Reshaping an antibody against an archaeal thioredoxin family protein

Our target is a thioredoxin family protein from a Thermoplasmatota archaeon. The site is a patch of helix, loop and strand, and our binder is an antibody Fv. Every structure here is computed, as is every verdict on binding, so nothing is measured.

The target sequence: MSAEEKPQVSIDFIYSDTCPDCPPARKTVERVTEDMEDVEVNYHKPKDVPDMVTEYGITHVPTIIIDDEVSFVEQVNDKELKDRIEEKL

The starting antibody: VH: QVHLVQSGSELKKPGASVKVSCKASGYTSSLQSAKWVRQAPGQGLEWMGWIIALLDGPAYAQGFTGRFVFSLDTSVDTAFLEISSLKTEDTGIYYCATEQPIRLPNGSVTEFALGVWGRGTLVTVSS VL: QSVLTQPPSASGTPGQSVNISCSGSSSNIGSKYVYWYQQLPGTAPKLLIYRNNNRLSGVPDRFSGSKSDTSASLAISGLRSEDEADYYCATYDSSLKLLLFGGGTKLTVL

Predicted starting complex, target first:
């Protein structure tokens, strides 16, 4: 995160290359957030964020974390994601 | 309904080895992680470390980086703890635990919490 | 000597309330989720509270969790004799990069 500007909402998307649920979930996140200027989305493989995996007990992908809160595991749709992001704004 | 079945009590001499098993069972279970906890007699709970299928291998808390080996065999839904060169201070109860899903009323899973625990395996090491 | 400090014991009479404290720091309780476990004599730990104040399904509503600043509290109202157990707080510490248990509190119901 840049020290100059902080988005109002931060999303961490945990995924793997072989995960069949990951591509549809990523498309949903991209679609919902594409016009949301105050939302930052960071994509991570589990092996690149072992501390995060440990802290949140991440055992399944995709896992979507919104502002330090695990919010969705495996499945997400546009409405649920949008509603959850807007609760944080 | 996932539950964890641990192997039975062990009585060992110093210098021996022990292997504790922790098998997930239930109708739709799949073991993706195991966290290991030691409880020495009359003492509190102590994290030993964990193994998570999403990561490259086990991680060990400080003090457990030598003689302790975790492994996970997802083909039989079983986690293992092996302790080599046993010492009398290894005496205690060894618990395995794994995450359970937290479900919304609509059935979707929003997170996991460490809510599935084995009953423990007593390992006694004495001369 | 635990990083998370709990009183070693607590007591109450049936029907009363008790609070069990857990003191930590900004690198753990102050910034991370707190969990509470119950351990009945001779049994495995049982998760009661996850993410500070959420009861696991099947946990009676007389158990509640809270936190403020760098301390957490487990409150038990309407004490019953079956609540006699050891209680542990747990959290993650970002400075140590470790999962932590508190030292445990032995609750006696008199």
């Amino acid at each position: 995160m840049s020290a100059e500007e902080k988005p109002q909402v931060s999303i961490d998307f945990i995924y793997s290359d072989t995960c069949p649920d990951c591509p549809p979930a990523r498309k949903t996140v991209e679609r919902v957030t594409e016009d949301m200027e105050d939302v930052e989305v960071n994509y991570h493989k589990p092996k690149d964020v072992p501390d995060m995996v440990t802290e949140y007990g991440i055992t399944h992908v995709p896992t979507i974390i919104i502002d330090d809160e695990v919010s969705f595991v495996e499945q997400v749709n546009d409405k649920e994601l949008k509603d959850r992001i807007e609760e944080k704004l | 309904q996932v539950h964890l079945v641990q192997s039975g009590s062990e009585l060992k001499k110093p210098g021996a080895s022990v292997k504790v098993s922790c098998k997930a069972s239930g109708y739709t279970s799949s073991l993706q992680s195991a966290k290991w906890v030691r409880q020495a007699p009359g003492q509190g709970l102590e994290w030993m470390g964990w193994i998570i299928a999403l990561l490259d291998g086990p991680a060990y808390a400080q003090g457990f980086t030598g003689r302790f080996v975790f492994s996970l065999d997802t083909s039989v839904d079983t986690a293992f703890l092996e302790i080599s060169s046993l010492k009398t201070e290894d005496t205690g109860i060894y618990y395995c635990a794994t995450e359970q899903p937290i479900r919304l009323p609509n059935g979707s899973v929003t997170e996991f919490a460490l809510g599935v625990w084995g009953r423990g395996t007593l390992v006694t090491v004495s001369s | 000597q635990s990083v998370l400090t709990q009183p070693p014991s607590a007591s109450g009479t049936p029907g009363q309330s008790v609070n069990i404290s857990c003191s930590g720091s900004s690198s753990n309780i102050g910034s991370k989720y707190v969990y509470w476990y119950q351990q009945l004599p001779g049994t495995a730990p049982k998760l009661l509270i996850y993410r500070n104040n959420n009861r696991l399904s099947g946990v009676p509503d007389r158990f509640s969790g809270s936190k403020s600043d760098t301390s957490a509290s487990l409150a038990i109202s309407g004490l019953r004799s079956e609540d006699e157990a050891d209680y542990y707080c747990a959290t993650y510490d970002s400075s140590l990069k470790l999962l932590l248990f508190g030292g445990g509190t032995k609750l006696t119901v008199l």

H: and L: mark the antibody's heavy and light chains, and bare residue names belong to the target. Numbering runs sequentially along each chain.

At the outset, CDR-H2 lies against the helical residues P46, K47, P50 and V53 and the loop from I58 to V61. CDR-H3 reaches the strand residues V70 and V73, while the light chain faces the acidic D51, E55, D68 and E69. Each candidate is built on the best design so far, the baseline, and compared with it.

We begin with H:W50->L/H:L55->W/H:T110->Y, and the likely effect is that binding gets much weaker. In the baseline, H:W50 rests on T54, H:L55 covers P46, P50 and V53, and H:T110 grazes the strand. The candidate cannot be placed reliably on the target, so we have no new contacts to interpret.

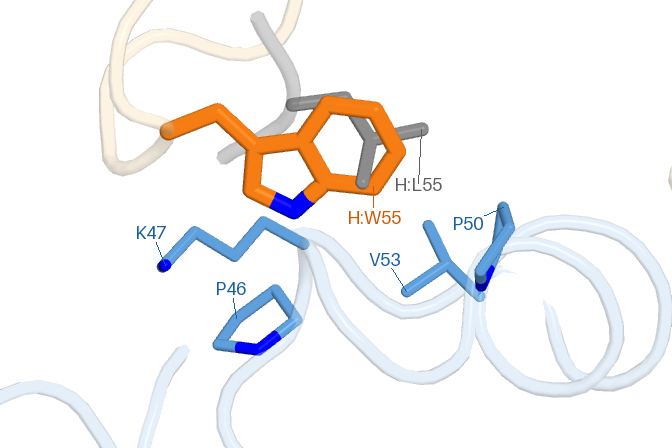
H:L55->W near P46, P50 and V53, with the old side chain gray, the new one orange and target residues blue. Throughout, dashed lines are the polar contacts of just the one model drawn; the description keeps to bonds found in a majority of the models.

Next is H:L54->I/H:D56->A/L:K32->G, which I'd call a predicted loser for binding. The salt bridges from H:D56 to K47 and from L:K32 to E55 disappear with the charges. Isoleucine at H:54, branched closer to the backbone than leucine, gains V53 but gives up H60 and V61. Any of these losses could matter.

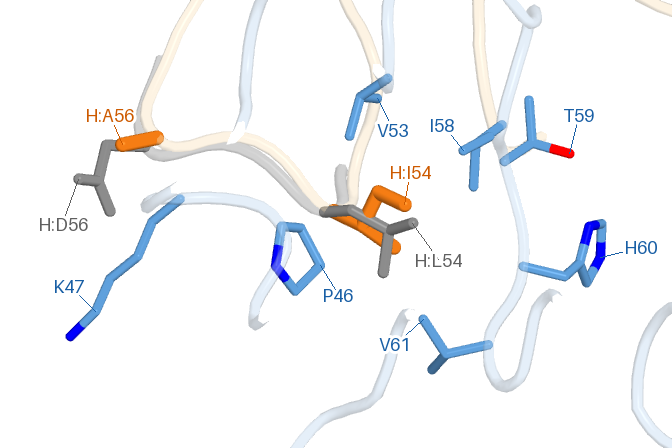
H:L54->I/H:D56->A with P46, K47, V53 and the loop from I58 to V61.

With H:W50->K/H:T110->M/H:F112->W, modelled engagement of the target wanes. The lysine keeps T54 and adds a hydrogen bond to it, the tryptophan adds V70 to H60 and V73, and the methionine only brushes V70. These contacts don't readily explain the decline.

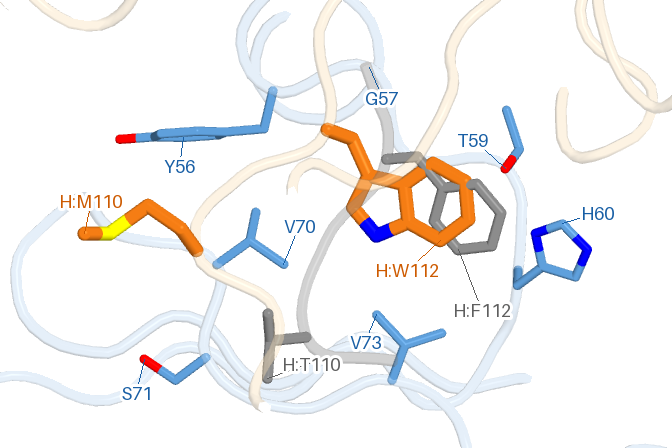
H:F112->W/H:T110->M with H60, V70, S71 and V73.

Per the model, H:S33->P/L:Y33->H probably lowers affinity. The histidine preserves the tyrosine's hydrogen bond to the D68 backbone, and proline, like serine, hardly reaches T59. However, H:L54 loses V61, so perhaps the rigid proline in CDR-H1 disturbs the neighboring loop.

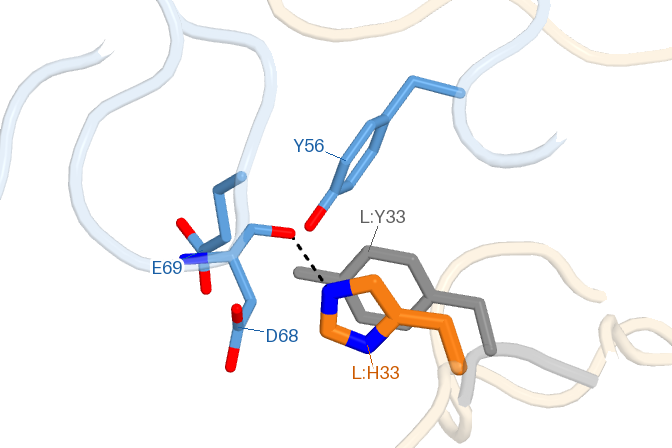
L:Y33->H beside Y56, D68 and E69.

Here's what H:I52->L/H:L54->F/L:Y92->F does: it lowers predicted affinity. H:52 still meets V53, and L:92 still meets T54 and E55. The visible loss is at H:54, where the flat ring misses H60 and V61, suggesting that shape counts here as well as hydrophobicity.

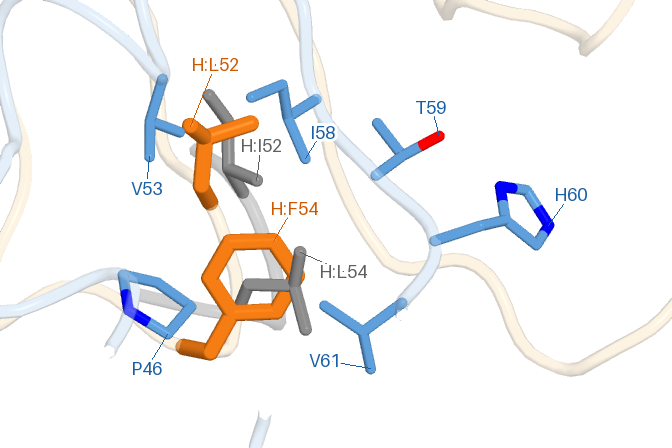
H:L54->F/H:I52->L with P46, V53 and the loop from I58 to V61.

So, H:S33->A/L:Y92->W versus the baseline: the candidate is predicted to bind tighter, and we carry both changes forward. Alanine stays at the fringe of T59. In CDR-L3, the broader tryptophan ring keeps T54 and E55 and extends along the helix to D51. That extra coverage is a plausible cause, though the two changes aren't tested apart.

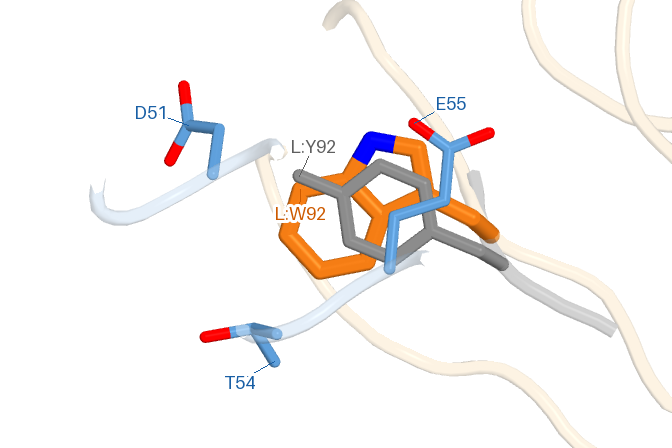
L:Y92->W beside D51, T54 and E55.

The likely effect of H:L55->W/L:W92->R is that binding gets much weaker. The whole antibody shifts. H:W55 leaves P50 for the loop from I58 to V61, while H:L54 loses P46 and H:I52 loses V53. The arginine abandons D51, T54 and E55 for Y56, bonding to its backbone. The new contacts apparently come at the expense of a better fit.

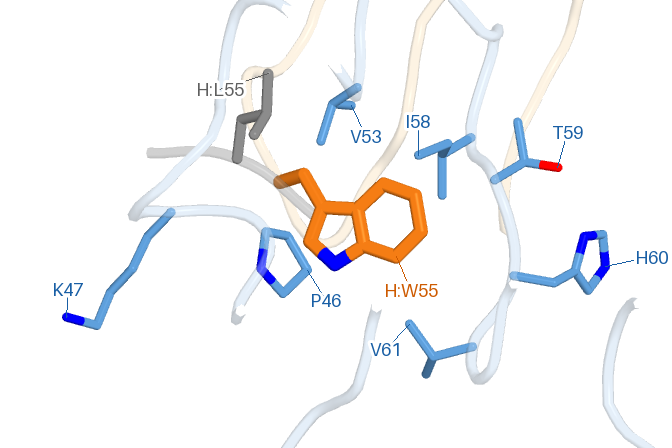
H:L55->W with P46, V53 and the loop from I58 to V61.

I'd call H:P101->I/H:A113->N/L:L99->W a predicted winner, and it becomes the baseline. Where L:L99 only skimmed T54, tryptophan lies against E55 and hydrogen bonds to the T54 backbone. H:I101 comes just within reach of T59 and V73, and H:N113 makes no lasting contact.

Elsewhere in CDR-H3, H:F112 loses V73, but H:R103 gains a salt bridge to E74, and H:S108 meets F72 and bonds to R84. Removing the proline may let this loop settle against the strand, although any of the changes could contribute.

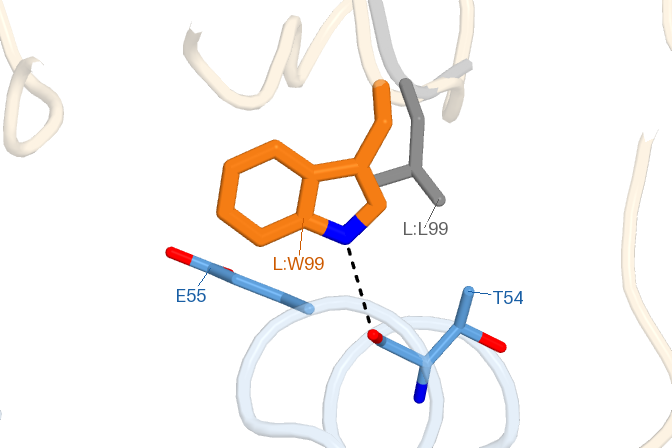
L:L99->W beside T54 and E55.

With H:L55->R/H:R103->P/H:N106->L, modelled engagement drops sharply. H:R55 forms hydrogen bonds to T54 and the P50 backbone but loses P46, and its neighbor H:D56 lets go of K47. In CDR-H3, proline forfeits V73 and the E74 salt bridge, and leucine loses the asparagine's contact with E80. Both loops seem to pay.

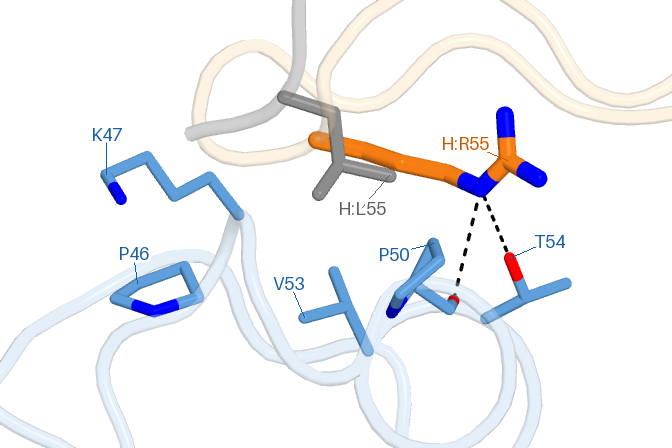
H:L55->R with P46, K47, P50, V53 and T54.

Per the model, H:E99->L/H:G107->K probably lowers affinity. Leucine touches G57 just as glutamate does. But the backbone hydrogen bonds from H:G107 to V73 and from H:V109 to S71 both vanish. Glycine can adopt backbone angles that other residues resist, and that may be what lets the loop pair with this strand.

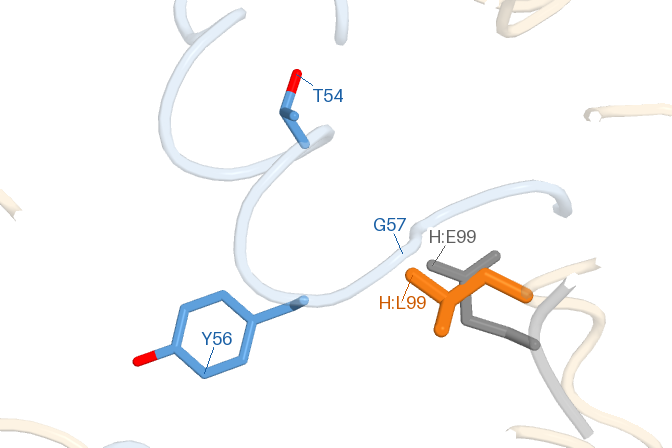
H:E99->L near T54, Y56 and G57.

Here's what H:L55->E/L:Y33->L/L:R51->L does: it greatly lowers predicted affinity. Glutamate keeps only V53, putting a charge where leucine covered the nonpolar P46 and P50, and the H:D56 bridge to K47 breaks. On the light chain, L:L33 scarcely reaches D68, and L:L51 touches E69 without being able to pair with its charge.

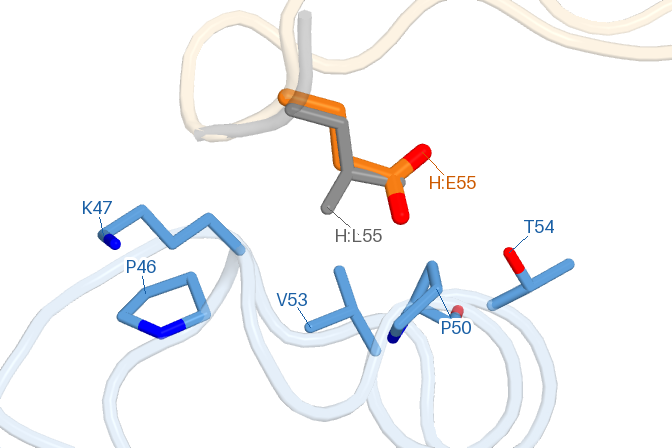
H:L55->E with P46, K47, P50 and V53.

So, H:D56->Y/H:R103->L/H:G107->D versus the baseline: the candidate is expected to bind far more weakly. Tyrosine still leans on K47, but the salt bridge is gone. H:103 and H:107 both lose touch with the target, and H:V109 loses its backbone bond to S71. That echoes what we saw with lysine in place of this glycine.

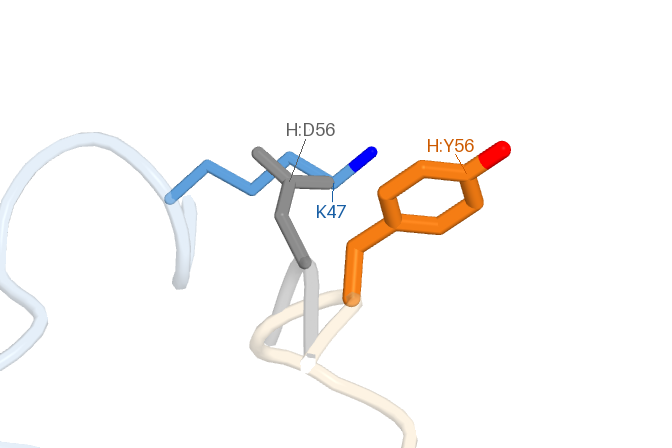
H:D56->Y beside K47.

The likely effect of H:L54->Y/H:R103->F/H:F112->Q is that binding gets much weaker. Tyrosine bonds to the T59 backbone but surrenders I58, H60 and V61. H:F103 loses V73 and E74, and H:Q112 loses G57 and V70. The added hydrogen bond seems a poor trade for that packing and charge pairing.

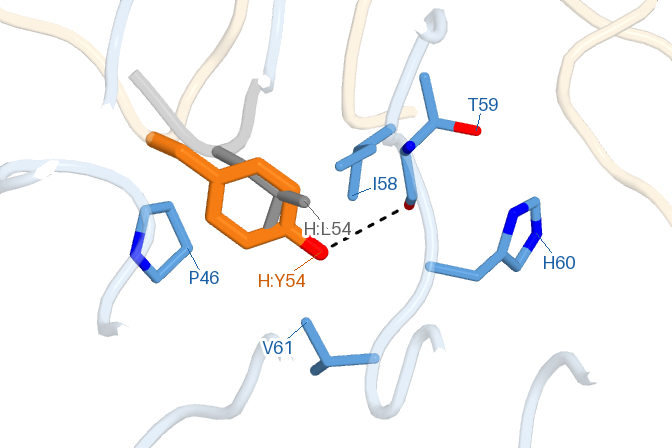
H:L54->Y with P46 and the loop from I58 to V61.

I'd call H:L54->I/H:L55->F a heavy loser for predicted binding. Isoleucine again misses H60 and V61, and phenylalanine misses V53. Their neighbors rearrange too, with H:I52 trading V53 for T59 and H:D56 losing contact with K47. Both replacements are hydrophobic, so the trouble is probably the shape of the CDR-H2 tip.

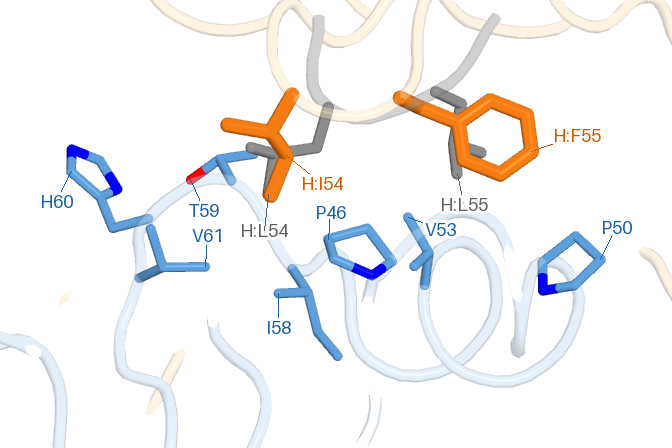
H:L54->I/H:L55->F with P46, P50, V53 and the loop from I58 to V61.

With H:E99->T/H:T110->R/H:E111->A, modelled engagement intensifies, and this is our new baseline. Threonine keeps the G57 contact and adds a hydrogen bond to its backbone. Alanine settles on V70, where glutamate had no stable contact, and H:110 stays clear of the target. H:N113 now bonds to the T54 backbone and meets Y56, while L:W99 moves its bond from T54 to E55.

Shorter side chains may allow a closer fit. Dropping two acids and adding a base may also suit this acidic surface, but we can't separate those effects.

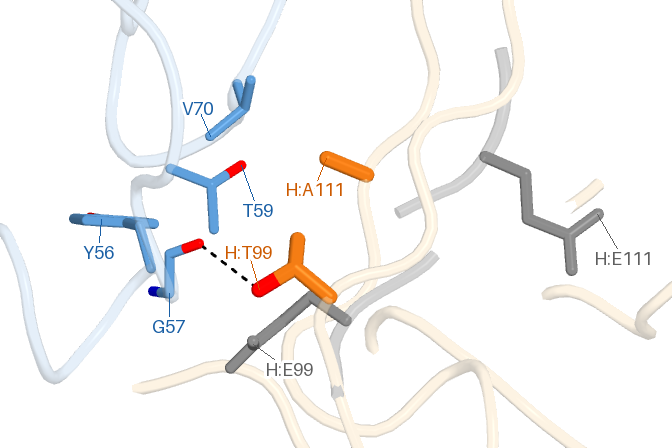
H:E99->T/H:E111->A with Y56, G57, T59 and V70.

Per the model, H:R103->W/H:S108->R/L:K97->D probably lowers affinity a great deal. Tryptophan touches V73 but loses the bond to its backbone and the E74 bridge. H:R108 gains salt bridges to E80 and E87, yet replaces serine's hydrogen bond to R84 with a nearby like charge. L:D97 drops the lysine's bridge to D51, as you'd expect of an acid facing an acid.

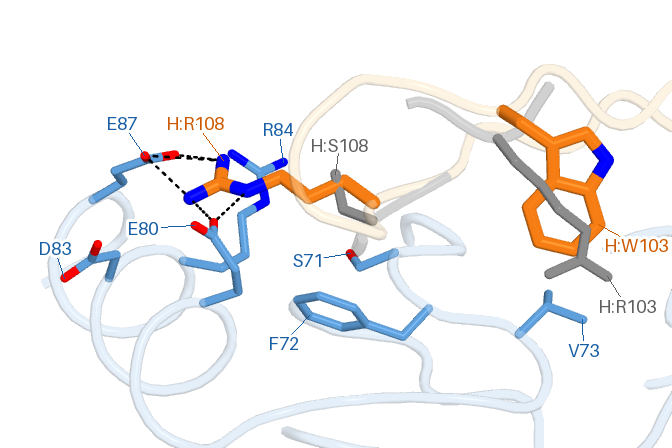
H:S108->R/H:R103->W with F72, V73, E80, R84 and E87.

Here's what H:L54->M/H:V109->G does: it lowers predicted affinity. The flexible methionine keeps the leucine's contacts and adds V53. Glycine preserves the backbone bond to S71 but has no side chain to cover V70 through V73, and H:R103 and H:S108 lose their hydrogen bonds to V73 and R84. The valine looks like the costlier loss, perhaps because it steadies the loop.

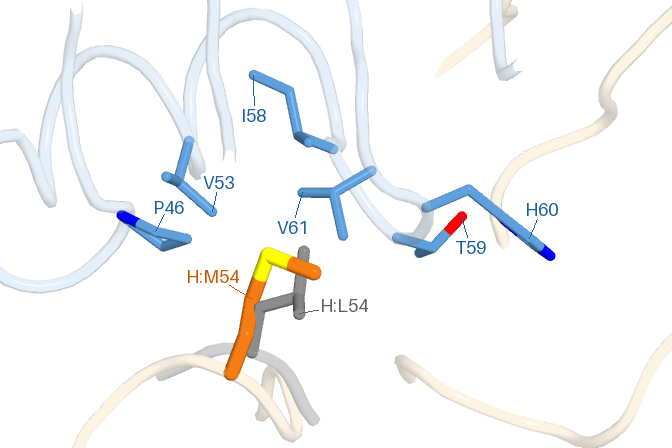
H:L54->M with P46, V53, I58, T59 and H60.

So, H:L104->V/H:V109->I/L:R51->F versus the baseline: the candidate is predicted to bind more weakly. H:104 stays off the target either way. Isoleucine holds S71 and F72 but loses V70 and V73, while H:R103 and H:S108 lose their polar links to V73, E74 and R84. L:F51 gives up the E69 salt bridge, and a new hydrogen bond from L:Y33 to E69 apparently doesn't compensate.

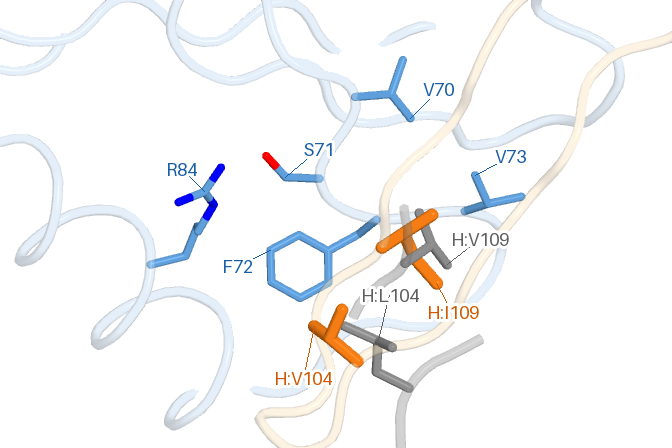
H:V109->I/H:L104->V with V70, S71, F72, V73 and R84.

The best design overall therefore carries H:S33->A/L:Y92->W, then H:P101->I/H:A113->N/L:L99->W, then H:E99->T/H:T110->R/H:E111->A. It is predicted to bind far better than the starting antibody, with a confidently modelled interface.

Its sequence: VH: QVHLVQSGSELKKPGASVKVSCKASGYTSSLQAAKWVRQAPGQGLEWMGWIIALLDGPAYAQGFTGRFVFSLDTSVDTAFLEISSLKTEDTGIYYCATTQIIRLPNGSVRAFNLGVWGRGTLVTVSS VL: QSVLTQPPSASGTPGQSVNISCSGSSSNIGSKYVYWYQQLPGTAPKLLIYRNNNRLSGVPDRFSGSKSDTSASLAISGLRSEDEADYYCATWDSSLKLWLFGGGTKLTVL

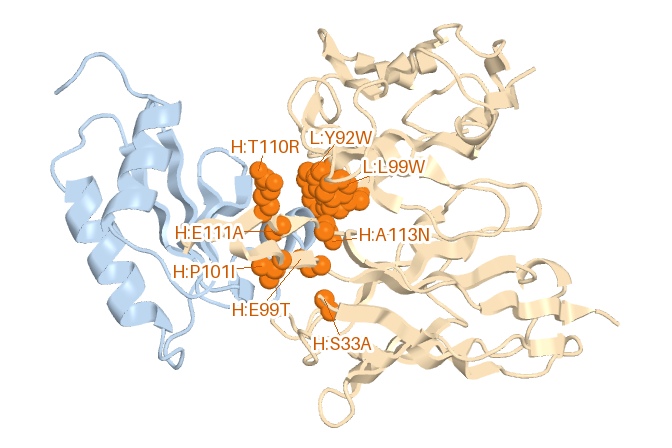
The final complex, with the target pale blue, the antibody pale orange and side chains that differ from the start as orange spheres.

What does this target want? Remembering that the changes always come in groups, the predictions favor leucines at H:54 and H:55, fitted against P46, P50, V53 and the loop from I58 to H60. They favor tryptophans at L:92 and L:99 along the helix, with H:T99 and H:N113 bonding to the backbone around T54, E55 and G57. Along the strand they favor glycine at H:107, serine at H:108, valine at H:109 and a small alanine at H:111, with H:I101 against V73.

Around that core, they favor opposite charges: H:D56 with K47, H:R103 with E74, L:K32 with E55, L:R51 with E69 and L:K97 with D51. They argue against aromatic or charged replacements for the CDR-H2 leucines, against charged side chains at H:107, and against giving up these salt bridges, even for a residue that still touches the same spot.